User: The target is DNA transformation protein from Alphaproteobacteria.

Target sequence: MDEDLLLDLFSTLPAVRIKRMFGGQGIFSDDLMVAIVISGEIQMKVDEETRSAFEQAGCTQWAYLRKGRPVPMSFYSLPEEALDDMDEMALWAERAFQAAKRTAEKAPRKQRAKRKSARAEVIG

Starting nanobody, numbered sequentially along the chain: EVQLVESGGGLVQPGRSLTLSCAASGFTSPILAVGWYRQAPGKQRELVAAIIAEVIYYADSVKGRFTISRDNAKNSIYLQMNSLRPEDTALYYCAAIDDDRPRDYWGQGTQVTVSS

Computed backbone of the complex, before any changes:
């Protein structure tokens, strides 16, 4: 996908860089991957807090097949209207950036059960 | 812990074949992308072949000779290298990026040497 277009689409984010990677293009803001472009399609980073916004906009969760079953990833398609509306694009880019930041700040997910036990000890 | 372990390298004559394998373990989220990179002495590391989700990429220099494949059940990645040439001589690295917190994971490499 044209790099000048990608830089424009993400221009409201800090320190945007495009890195060719694994045959596609990774879009990074402050060294966090906010989107990936493969086969001319933009996939936006999503987390639990932003997922409903993408789903309500009709976006599709990116997944690959493993033995005929989808393996969902933490990326959704970009809403179509964002390509032609930079105010909308800025909102979607910001959501992806915040999702990337929250994901980078979290401990591994398997620690969730451990945290609940420690919390209960403190209360009890 | 995440580990990528390559195997299958060696010394072979030009025109011969090798199959490289990469065993991936320790990932706690889906693997976003996997691939093979290579680095010859004095050269920069370069991408050889990759899979992002279901999309496959090959460098022009290896198209038609190399085939990447993935066994998701075993978390293994393969590189079938046919019609090997002296310029394919390099240290071959398996690489991956996980989905949840994308960062590069690299194996230690397996040496492929193509010489008479």
């Amino acid at each position: 996908m044209d790099e000048d277009l990608l830089l424009d689409l993400f221009s409201t984010l800090p320190a945007v860089r495009i890195k060719r990677m694994f045959g596609g293009q990774g879009i990074f803001s402050d060294d966090l991957m906010v989107a990936i472009v493969i086969s001319g399609e933009i996939q936006m980073k999503v987390d639990e807090e932003t997922r409903s916004a993408f789903e309500q906009a009709g976006c599709t969760q990116w997944a690959y097949l493993r033995k005929g079953r989808p393996v969902p990833m933490s990326f959704y398609s970009l809403p179509e209207e964002a390509l032609d509306d930079m105010d909308e694009m800025a909102l979607w880019a910001e959501r992806a950036f915040q999702a990337a930041k929250r994901t980078a700040e979290k401990a591994p997910r398997k620690q969730r059960a451990k945290r609940k036990s420690a919390r209960a000890e403190v209360i009890g | 812990e995440v580990q990528l372990v390559e195997s299958g390298g060696g010394l072979v004559q030009p025109g011969r074949s090798l199959t490289l394998s990469c065993a991936a373990s320790g990932f706690t989220s889906p693997i976003l992308a996997v691939g093979w990179y290579r680095q010859a002495p004095g050269k920069q590391r370069e991408l050889v072949a990759a899979i992002i989700a279901e999309v496959i990429y090959y460098a022009d220099s290896v198209k038609g000779r190399f085939t990447i494949s993935r066994d998701n059940a075993k978390n293994s990645i393969y590189l079938q290298m046919n019609s090997l040439r002296p310029e394919d001589t390099a240290l071959y690295y398996c690489a991956a990026i996980d989905d949840d917190r994308p960062r590069d994971y690299w194996g230690q490499g397996t040496q492929v040497t193509v010489s008479s």

Advisor: Every structure and binding outcome here is a computational prediction, and none comes from an assay.

User: Is A33Y/G35Y an upgrade over the starting nanobody for binding?

Advisor: No, it's predicted to be a large downgrade. In the binder's CDR1, Ala33 rests against target Phe22, and Gly35 just grazes the same residue. With two tyrosines there, the binder has no reliable placement on the target. The likely problem is that the new rings fill space Phe22 needs, though their separate effects are unknown.

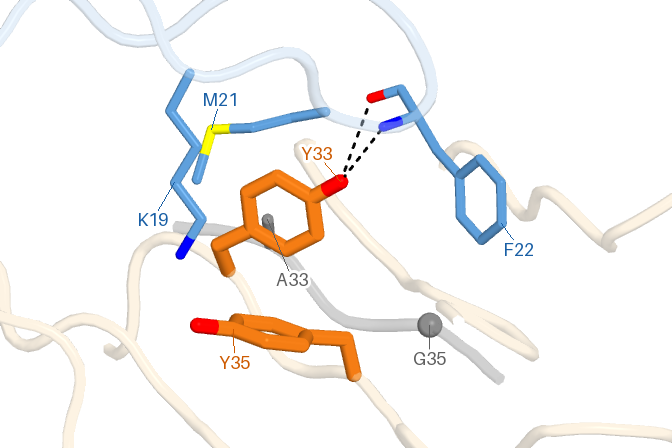
A33Y/G35Y near target Lys19, Met21 and Phe22, with old side chains in gray, new ones in orange and target residues in blue. The close-ups each come from a single predicted structure, whose polar contacts are dashed; some don't hold up in repeat predictions, and the text doesn't count them.

User: Does the nanobody bind better with P30W/A96I?

Advisor: No, much worse in the prediction. Binder Pro30 in CDR1 lies against target Val71, while Ala96 in CDR3 only brushes target Phe22. Both replacements add bulk, and losing proline may loosen CDR1, but no dependable complex emerges to show which matters.

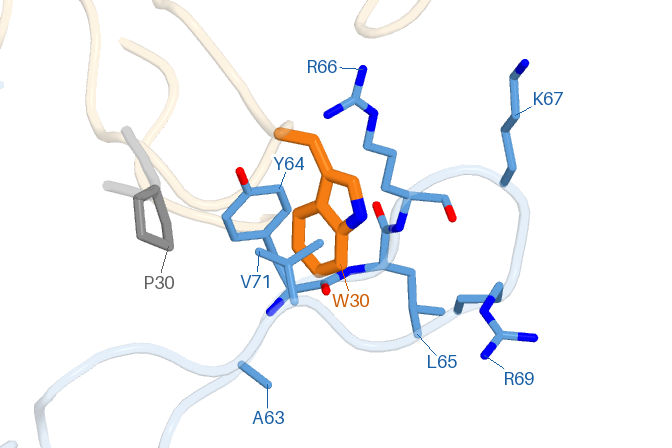
P30W, overlaid on the earlier pose, with target Tyr64, Arg66 and Val71.

User: Can I order E54L/Y57F/D99T without worrying about losing binding?

Advisor: No, binding is expected to drop sharply. Binder Glu54 hydrogen bonds to the backbone of target Leu65, Tyr57 covers target Gly23, and Asp99 hydrogen bonds with target Lys45 and Ser74. The changes remove two carboxylates and the tyrosine hydroxyl, so lost polar contacts are a plausible cause, although the variant's position is uncertain.

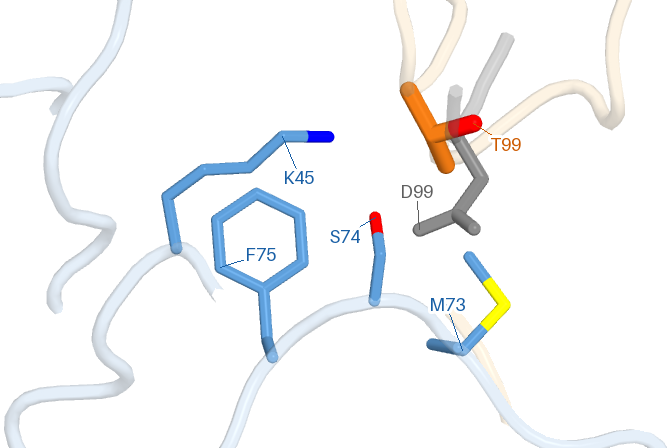
D99T beside target Lys45, Met73, Ser74 and Phe75.

User: In which direction does I31F/A33R/I52Y push binding?

Advisor: Steeply downward, as modelled. Binder Ile31 hardly reaches target Tyr64, but Ala33 touches target Phe22, and Ile52 nestles among target Phe22, Ile36, Ile38 and Trp62. The new contacts can't be assigned with confidence. A long, charged arginine and a wider tyrosine probably fit this hydrophobic patch poorly.

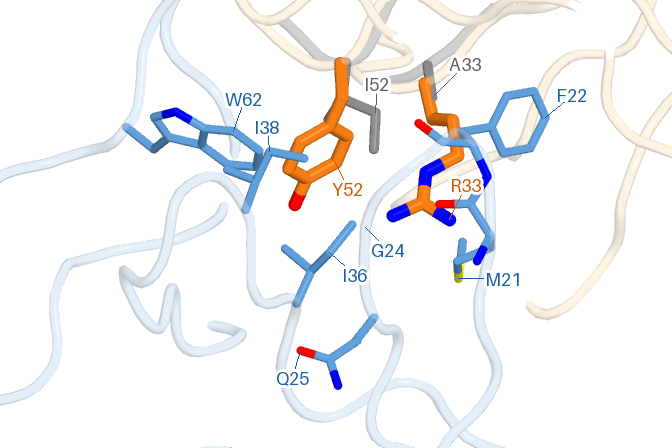
I52Y and A33R, overlaid on the earlier pose, with target Phe22, Ile36, Ile38 and Trp62.

User: Is the effect of E54L/Y57S/D99L on affinity positive, negative, or null?

Advisor: The computed effect is strongly negative, with no convincing bound arrangement. Serine offers target Gly23 less surface than binder Tyr57 does, and a leucine side chain cannot reproduce the hydrogen bonding of binder Asp99 to target Ser74. Either could contribute, as could replacing Glu54 beside target Tyr64 and Leu65.

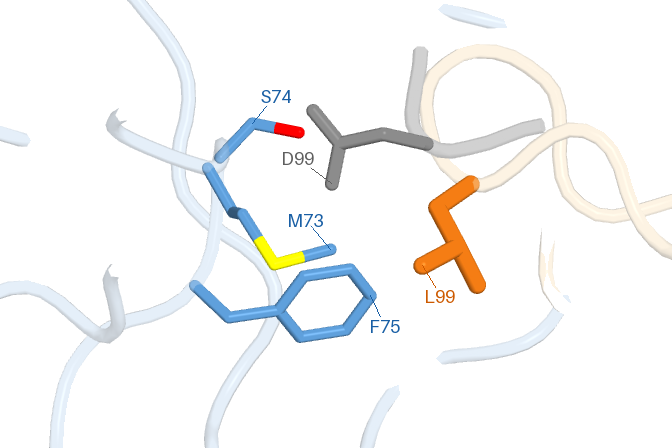
D99L with target Met73, Ser74 and Phe75.

User: Tighter or looser binding after V55L?

Advisor: Far looser, according to the prediction. Binder Val55 in CDR2 leans on target Ile38, and with leucine the complex becomes uncertain. Leucine is similarly hydrophobic but longer and branched farther from the backbone, so shape may matter here. The contacts alone don't explain so large a loss.

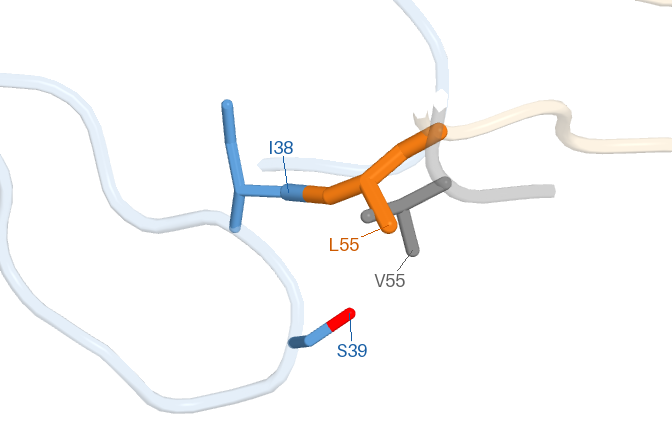
V55L next to target Ile38 and Ser39.

User: Is A50Y/D99L an upgrade over the current lead?

Advisor: No, it's a major predicted downgrade, and the starting design remains the lead. Binder Ala50 helps line the space around target Phe22, where tyrosine could crowd the ring. Leu99 again removes the polar side chain facing target Ser74. There is no trustworthy structure to help separate the two.

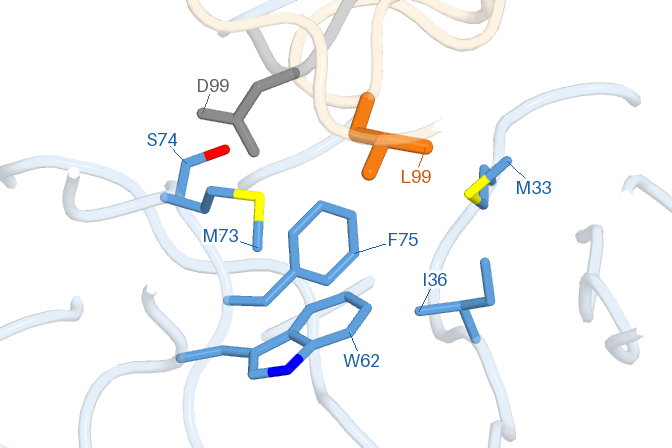
D99L, overlaid on the earlier pose, with target Trp62, Met73, Ser74 and Phe75.

User: Does the nanobody bind better with D99S alone?

Advisor: No, it's predicted to bind worse. Binder Asp99 contacts target Met73 and hydrogen bonds with target Lys45 and Ser74. Ser99 keeps no consistent contact, and the binder sits differently on the target. A short hydroxyl side chain apparently cannot stand in for the carboxylate.

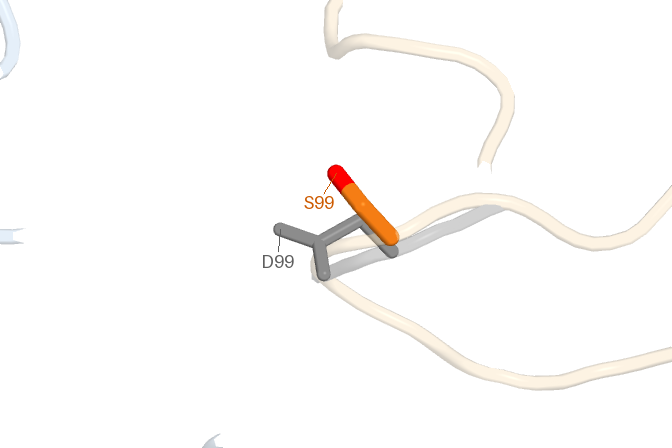
D99S, with the old binder overlaid on the new pose and no target residue near enough to draw.

User: Is I52M/D99N safe to order without losing binding?

Advisor: No, expected binding drops. Binder Met52 touches the same hydrophobic residues as isoleucine, and Asn99 retains aspartate's hydrogen bonds. Elsewhere, some packing is gained, while the backbone of binder Asp100 loses its bond to target Lys45. Such similar contacts explain little, though removing a negative charge near that lysine may have a cost.

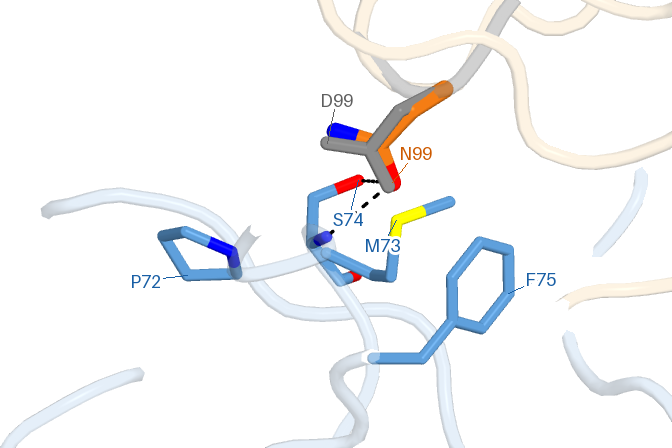
D99N, with the old binder overlaid on the new pose, near target Met73, Ser74 and Phe75.

User: Which way does D99A push binding?

Advisor: Far downward in the prediction, leaving no well-defined complex. Alanine keeps the backbone groups that binder Asp99 uses, but its methyl cannot hydrogen bond to target Ser74. Together with the serine result, this suggests that the aspartate side chain itself helps anchor CDR3.

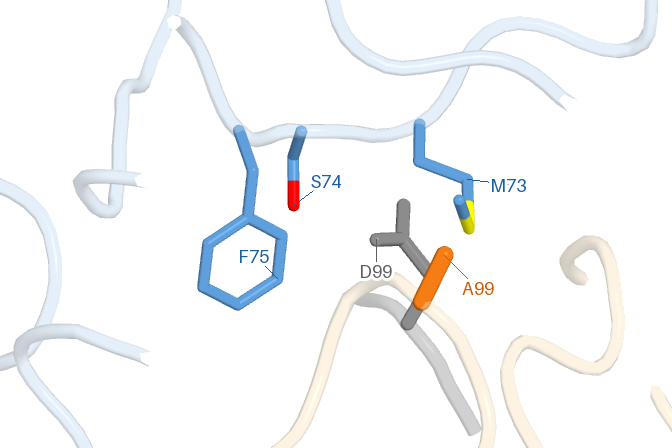
D99A, overlaid on the earlier pose, beside target Met73, Ser74 and Phe75.

User: Is the effect of I52L/E54G/Y57K on affinity positive, negative, or null?

Advisor: Positive, as computed, and this variant becomes the current lead. Binder Leu52 keeps target Ile36 and Ile38 but lets go of Phe22 and Trp62. Gly54 gives up glutamate's contacts with target Leu65 and only skims Tyr64, while Lys57 takes over the contact with target Gly23.

The backbone of binder Ala53 gains a hydrogen bond to target Trp62, and binder Asn72 gains one to target Arg66, although some CDR1 packing disappears. Glycine's flexibility may let CDR2 settle more comfortably, but no single change can take the credit.

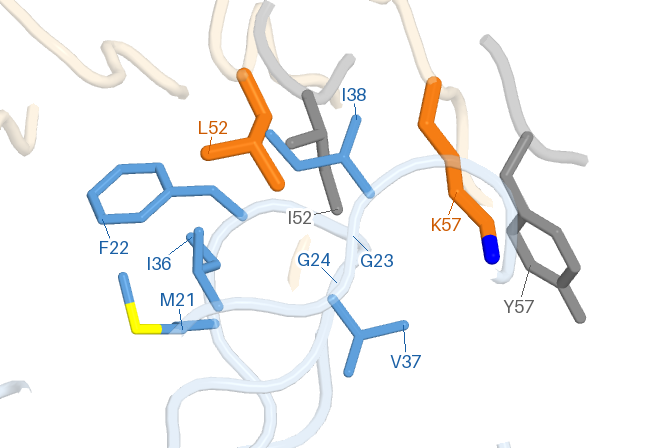
I52L and Y57K with target Phe22, Gly23, Ile36 and Ile38.

User: Tighter or looser after adding D100A to that lead?

Advisor: Tighter, the prediction says, so D100A is carried forward. Binder Asp100 makes only glancing contact with target Lys45, Ser74 and Thr103, and alanine sits just as lightly by target Thr103, Ala104 and Ala107. Elsewhere, binder Val55 reaches target Trp62 and binder Pro102 reaches target Phe28. Target Arg66 loses its bond to binder Asn72, but is also relieved of the nearby positive charge of binder Arg70. The benefit may come from these adjustments, or from shedding a carboxylate that has no firm partner.

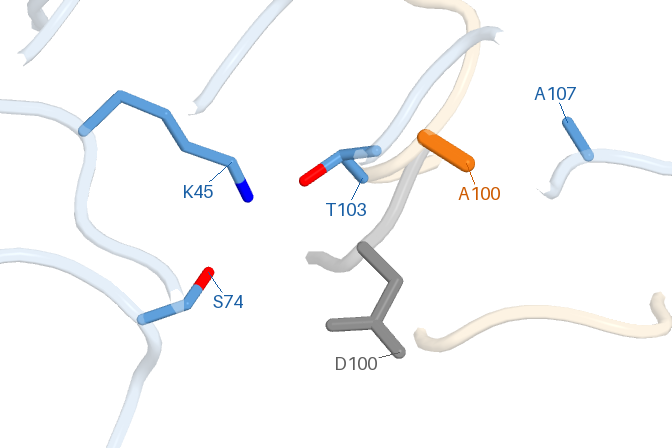
D100A near target Lys45, Ser74, Thr103 and Ala107.

User: Is I97L an upgrade over the current lead?

Advisor: No, it's a sideways move in predicted binding, and Ile97 stays. In the lead, binder Ile97 touches target Phe22. Leucine keeps that contact and adds target Met21 and Met33, while binder Leu32 parts from target Ile36. The site seems to accept either aliphatic shape.

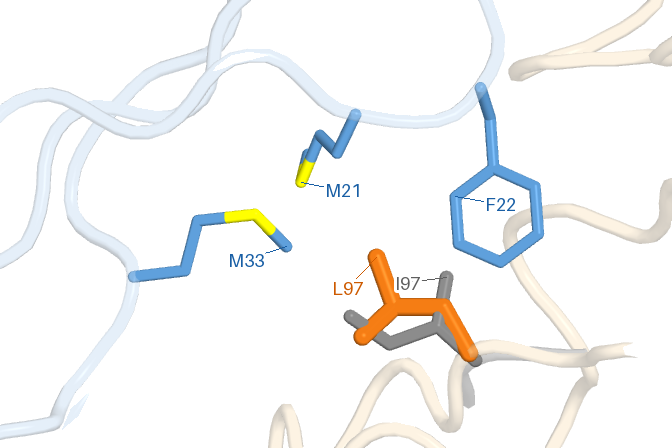
I97L among target Met21, Phe22 and Met33.

User: Does the nanobody bind better with A50W/I97F/Y105D?

Advisor: No, modelled binding is much worse. Binder Trp50 still meets target Phe22, but Phe97 leaves it for target Lys19, Met21, Phe28 and Met33. Asp105 loses tyrosine's faint contact with target Gln111. The binder shifts, gaining CDR1 contacts but breaking the hydrogen bonds from its Tyr37 to target Phe22 and from its Ala53 to target Trp62. The larger rings plausibly push it out of position.

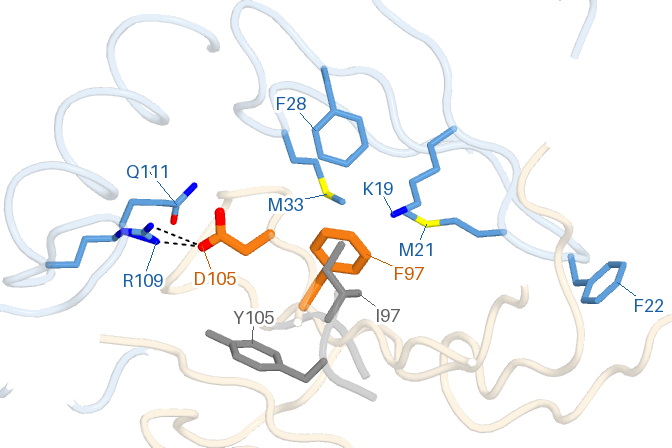
I97F and Y105D with target Lys19, Met21, Phe28, Met33 and Gln111.

User: Can I order A53L/P102S without worrying about losing binding?

Advisor: Yes, binding is predicted to improve, and both changes join the current lead. Binder Leu53 keeps alanine's backbone hydrogen bond to target Trp62 and adds side-chain packing against target Ile36, Ile38, Trp62 and Met73. In CDR3, Pro102 lies against target Phe28 and Met33, whereas Ser102 lies against target Leu32 and Met33 and hydrogen bonds to the latter's backbone. Binder Leu52 also regains target Phe22.

Leucine appears to fill a hydrophobic hollow, while serine offers hydrogen bonding that proline's side chain cannot. Either or both could account for the gain.

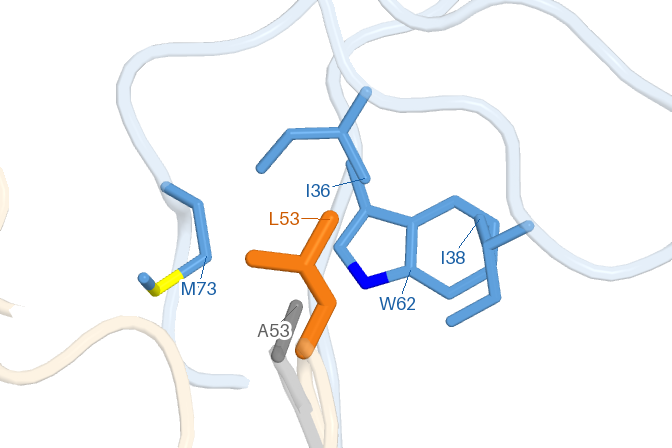
A53L with target Ile36, Ile38, Trp62 and Met73.

User: In which direction does A95L/A96F/S102M push binding?

Advisor: Sharply downward, as computed. Binder Leu95 touches target Phe22 as alanine does, while Phe96 loses even alanine's slight contact with it. Met102 spreads over target Met21, Phe28 and Met33 but lacks serine's hydrogen bond. Binder Tyr37 also loses its bond to the backbone of target Phe22. The extra hydrophobic bulk seems a poor trade for those polar contacts.

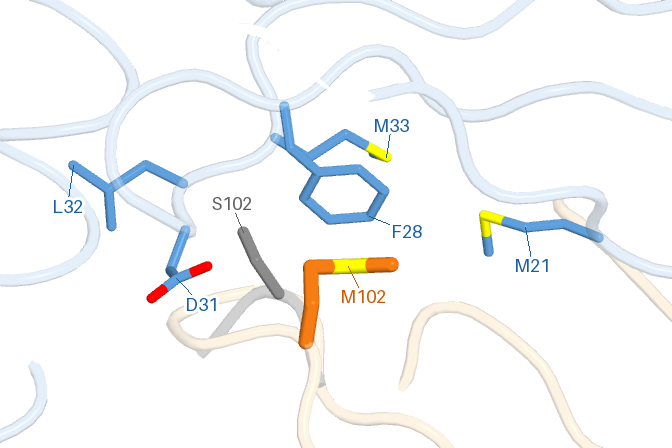
S102M near target Met21, Phe28, Leu32 and Met33.

User: Is the effect of A33F on affinity positive, negative, or null?

Advisor: Strongly negative in the prediction. Binder Ala33 touches target Phe22, but Phe33 meets target Met21 instead, and the binder slides. Target Phe22 loses binder Tyr37 and Leu52 and ends up against binder Lys57. This isolated change suggests that position 33 must stay small to leave room for the target's ring, which also fits the variants containing tyrosine or arginine there.

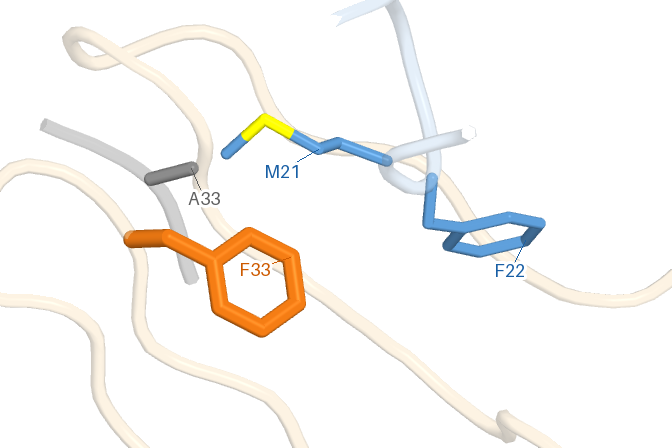
A33F beside target Met21 and Phe22.

User: Tighter or looser binding after L52K/R101W?

Advisor: Much looser, as modelled, with no dependable binding geometry. Binder Leu52 sits among target Phe22, Ile36 and Ile38, where burying a lysine would probably be costly. Binder Arg101 lies along target Ala107 and hydrogen bonds to the backbone of target Pro108, which tryptophan may be unable to match. The trial doesn't separate these effects.

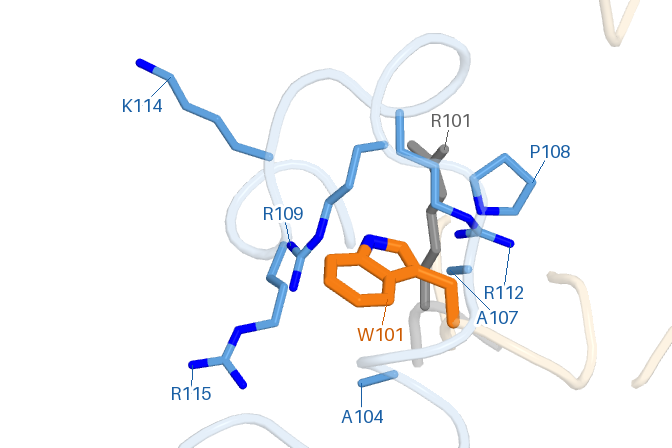
R101W with target Ala104, Ala107, Pro108 and Arg109.

User: Is L32D/A100D/S102N an upgrade over the current lead?

Advisor: No, it's predicted to be a substantial downgrade. Binder Asp32 keeps leucine's neighbors, target Met33 and Phe75, placing a charge against nonpolar side chains. Asn102 stays by target Leu32 and Met33 but loses serine's hydrogen bond. Asp100 gains a backbone hydrogen bond with target Ala104 and contact with Ala107, yet it reverses a change favored earlier. All three could contribute.

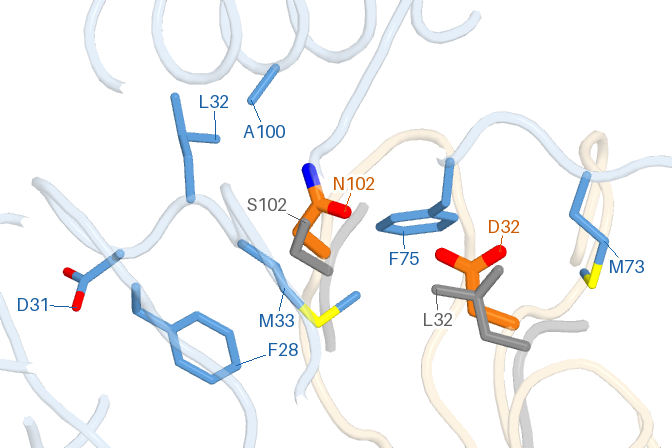
S102N and L32D with target Phe28, Leu32, Met33 and Phe75.

User: Which design comes out best overall?

Advisor: The one carrying I52L/A53L/E54G/Y57K/D100A/P102S. It is predicted to bind far better than the starting design, and its interface is modelled with confidence.

Final sequence: EVQLVESGGGLVQPGRSLTLSCAASGFTSPILAVGWYRQAPGKQRELVAAILLGVIKYADSVKGRFTISRDNAKNSIYLQMNSLRPEDTALYYCAAIDDARSRDYWGQGTQVTVSS

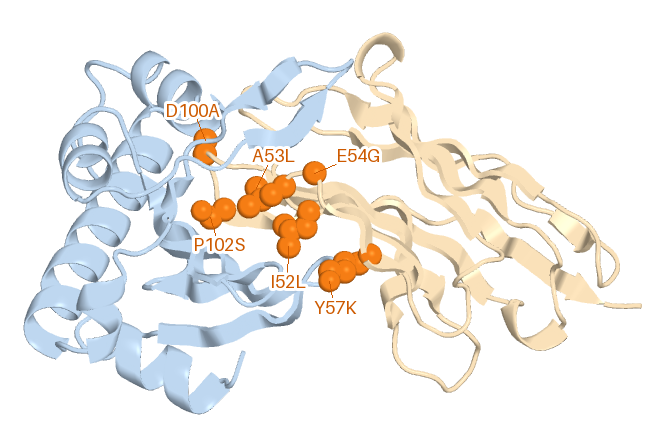
The whole final complex, with the target in pale blue, the binder in pale orange and side chains that differ from the start as orange spheres.

User: What does this target want from a binder?

Advisor: The predictions favor an uncrowded pocket for target Phe22, lined by binder Ala33, Tyr37, Leu47, Ala50, Leu52, Ala95 and Ile97, with Tyr37 also bonding to the target backbone. Keep the alanines small. The evidence is clearest at position 33, since 50 and 95 are enlarged only alongside other changes. Position 97 accepts isoleucine or leucine.

They also favor aliphatic side chains against the patch of target Ile36, Ile38, Trp62 and Met73, supplied by binder Leu52, Leu53 and Val55, with Gly54 and Lys57 in the same loop. Binder Leu32 similarly covers target Met33 and Phe75.

In CDR3, the preferred design keeps Asp99, which forms a salt bridge with target Lys45 and a hydrogen bond with target Ser74, and places alanine at 100. Binder Arg101 and Ser102 bond to the target backbone at Pro108 and Met33, and binder Asp104 pairs with target Lys19.

To preserve predicted binding, avoid replacing Asp99, lengthening Val55 to leucine or crowding the pocket for target Phe22. Charges at binder positions 32 and 52, and losing the Ser102 hydrogen bond, also look unfavorable, though that evidence comes only from combined changes.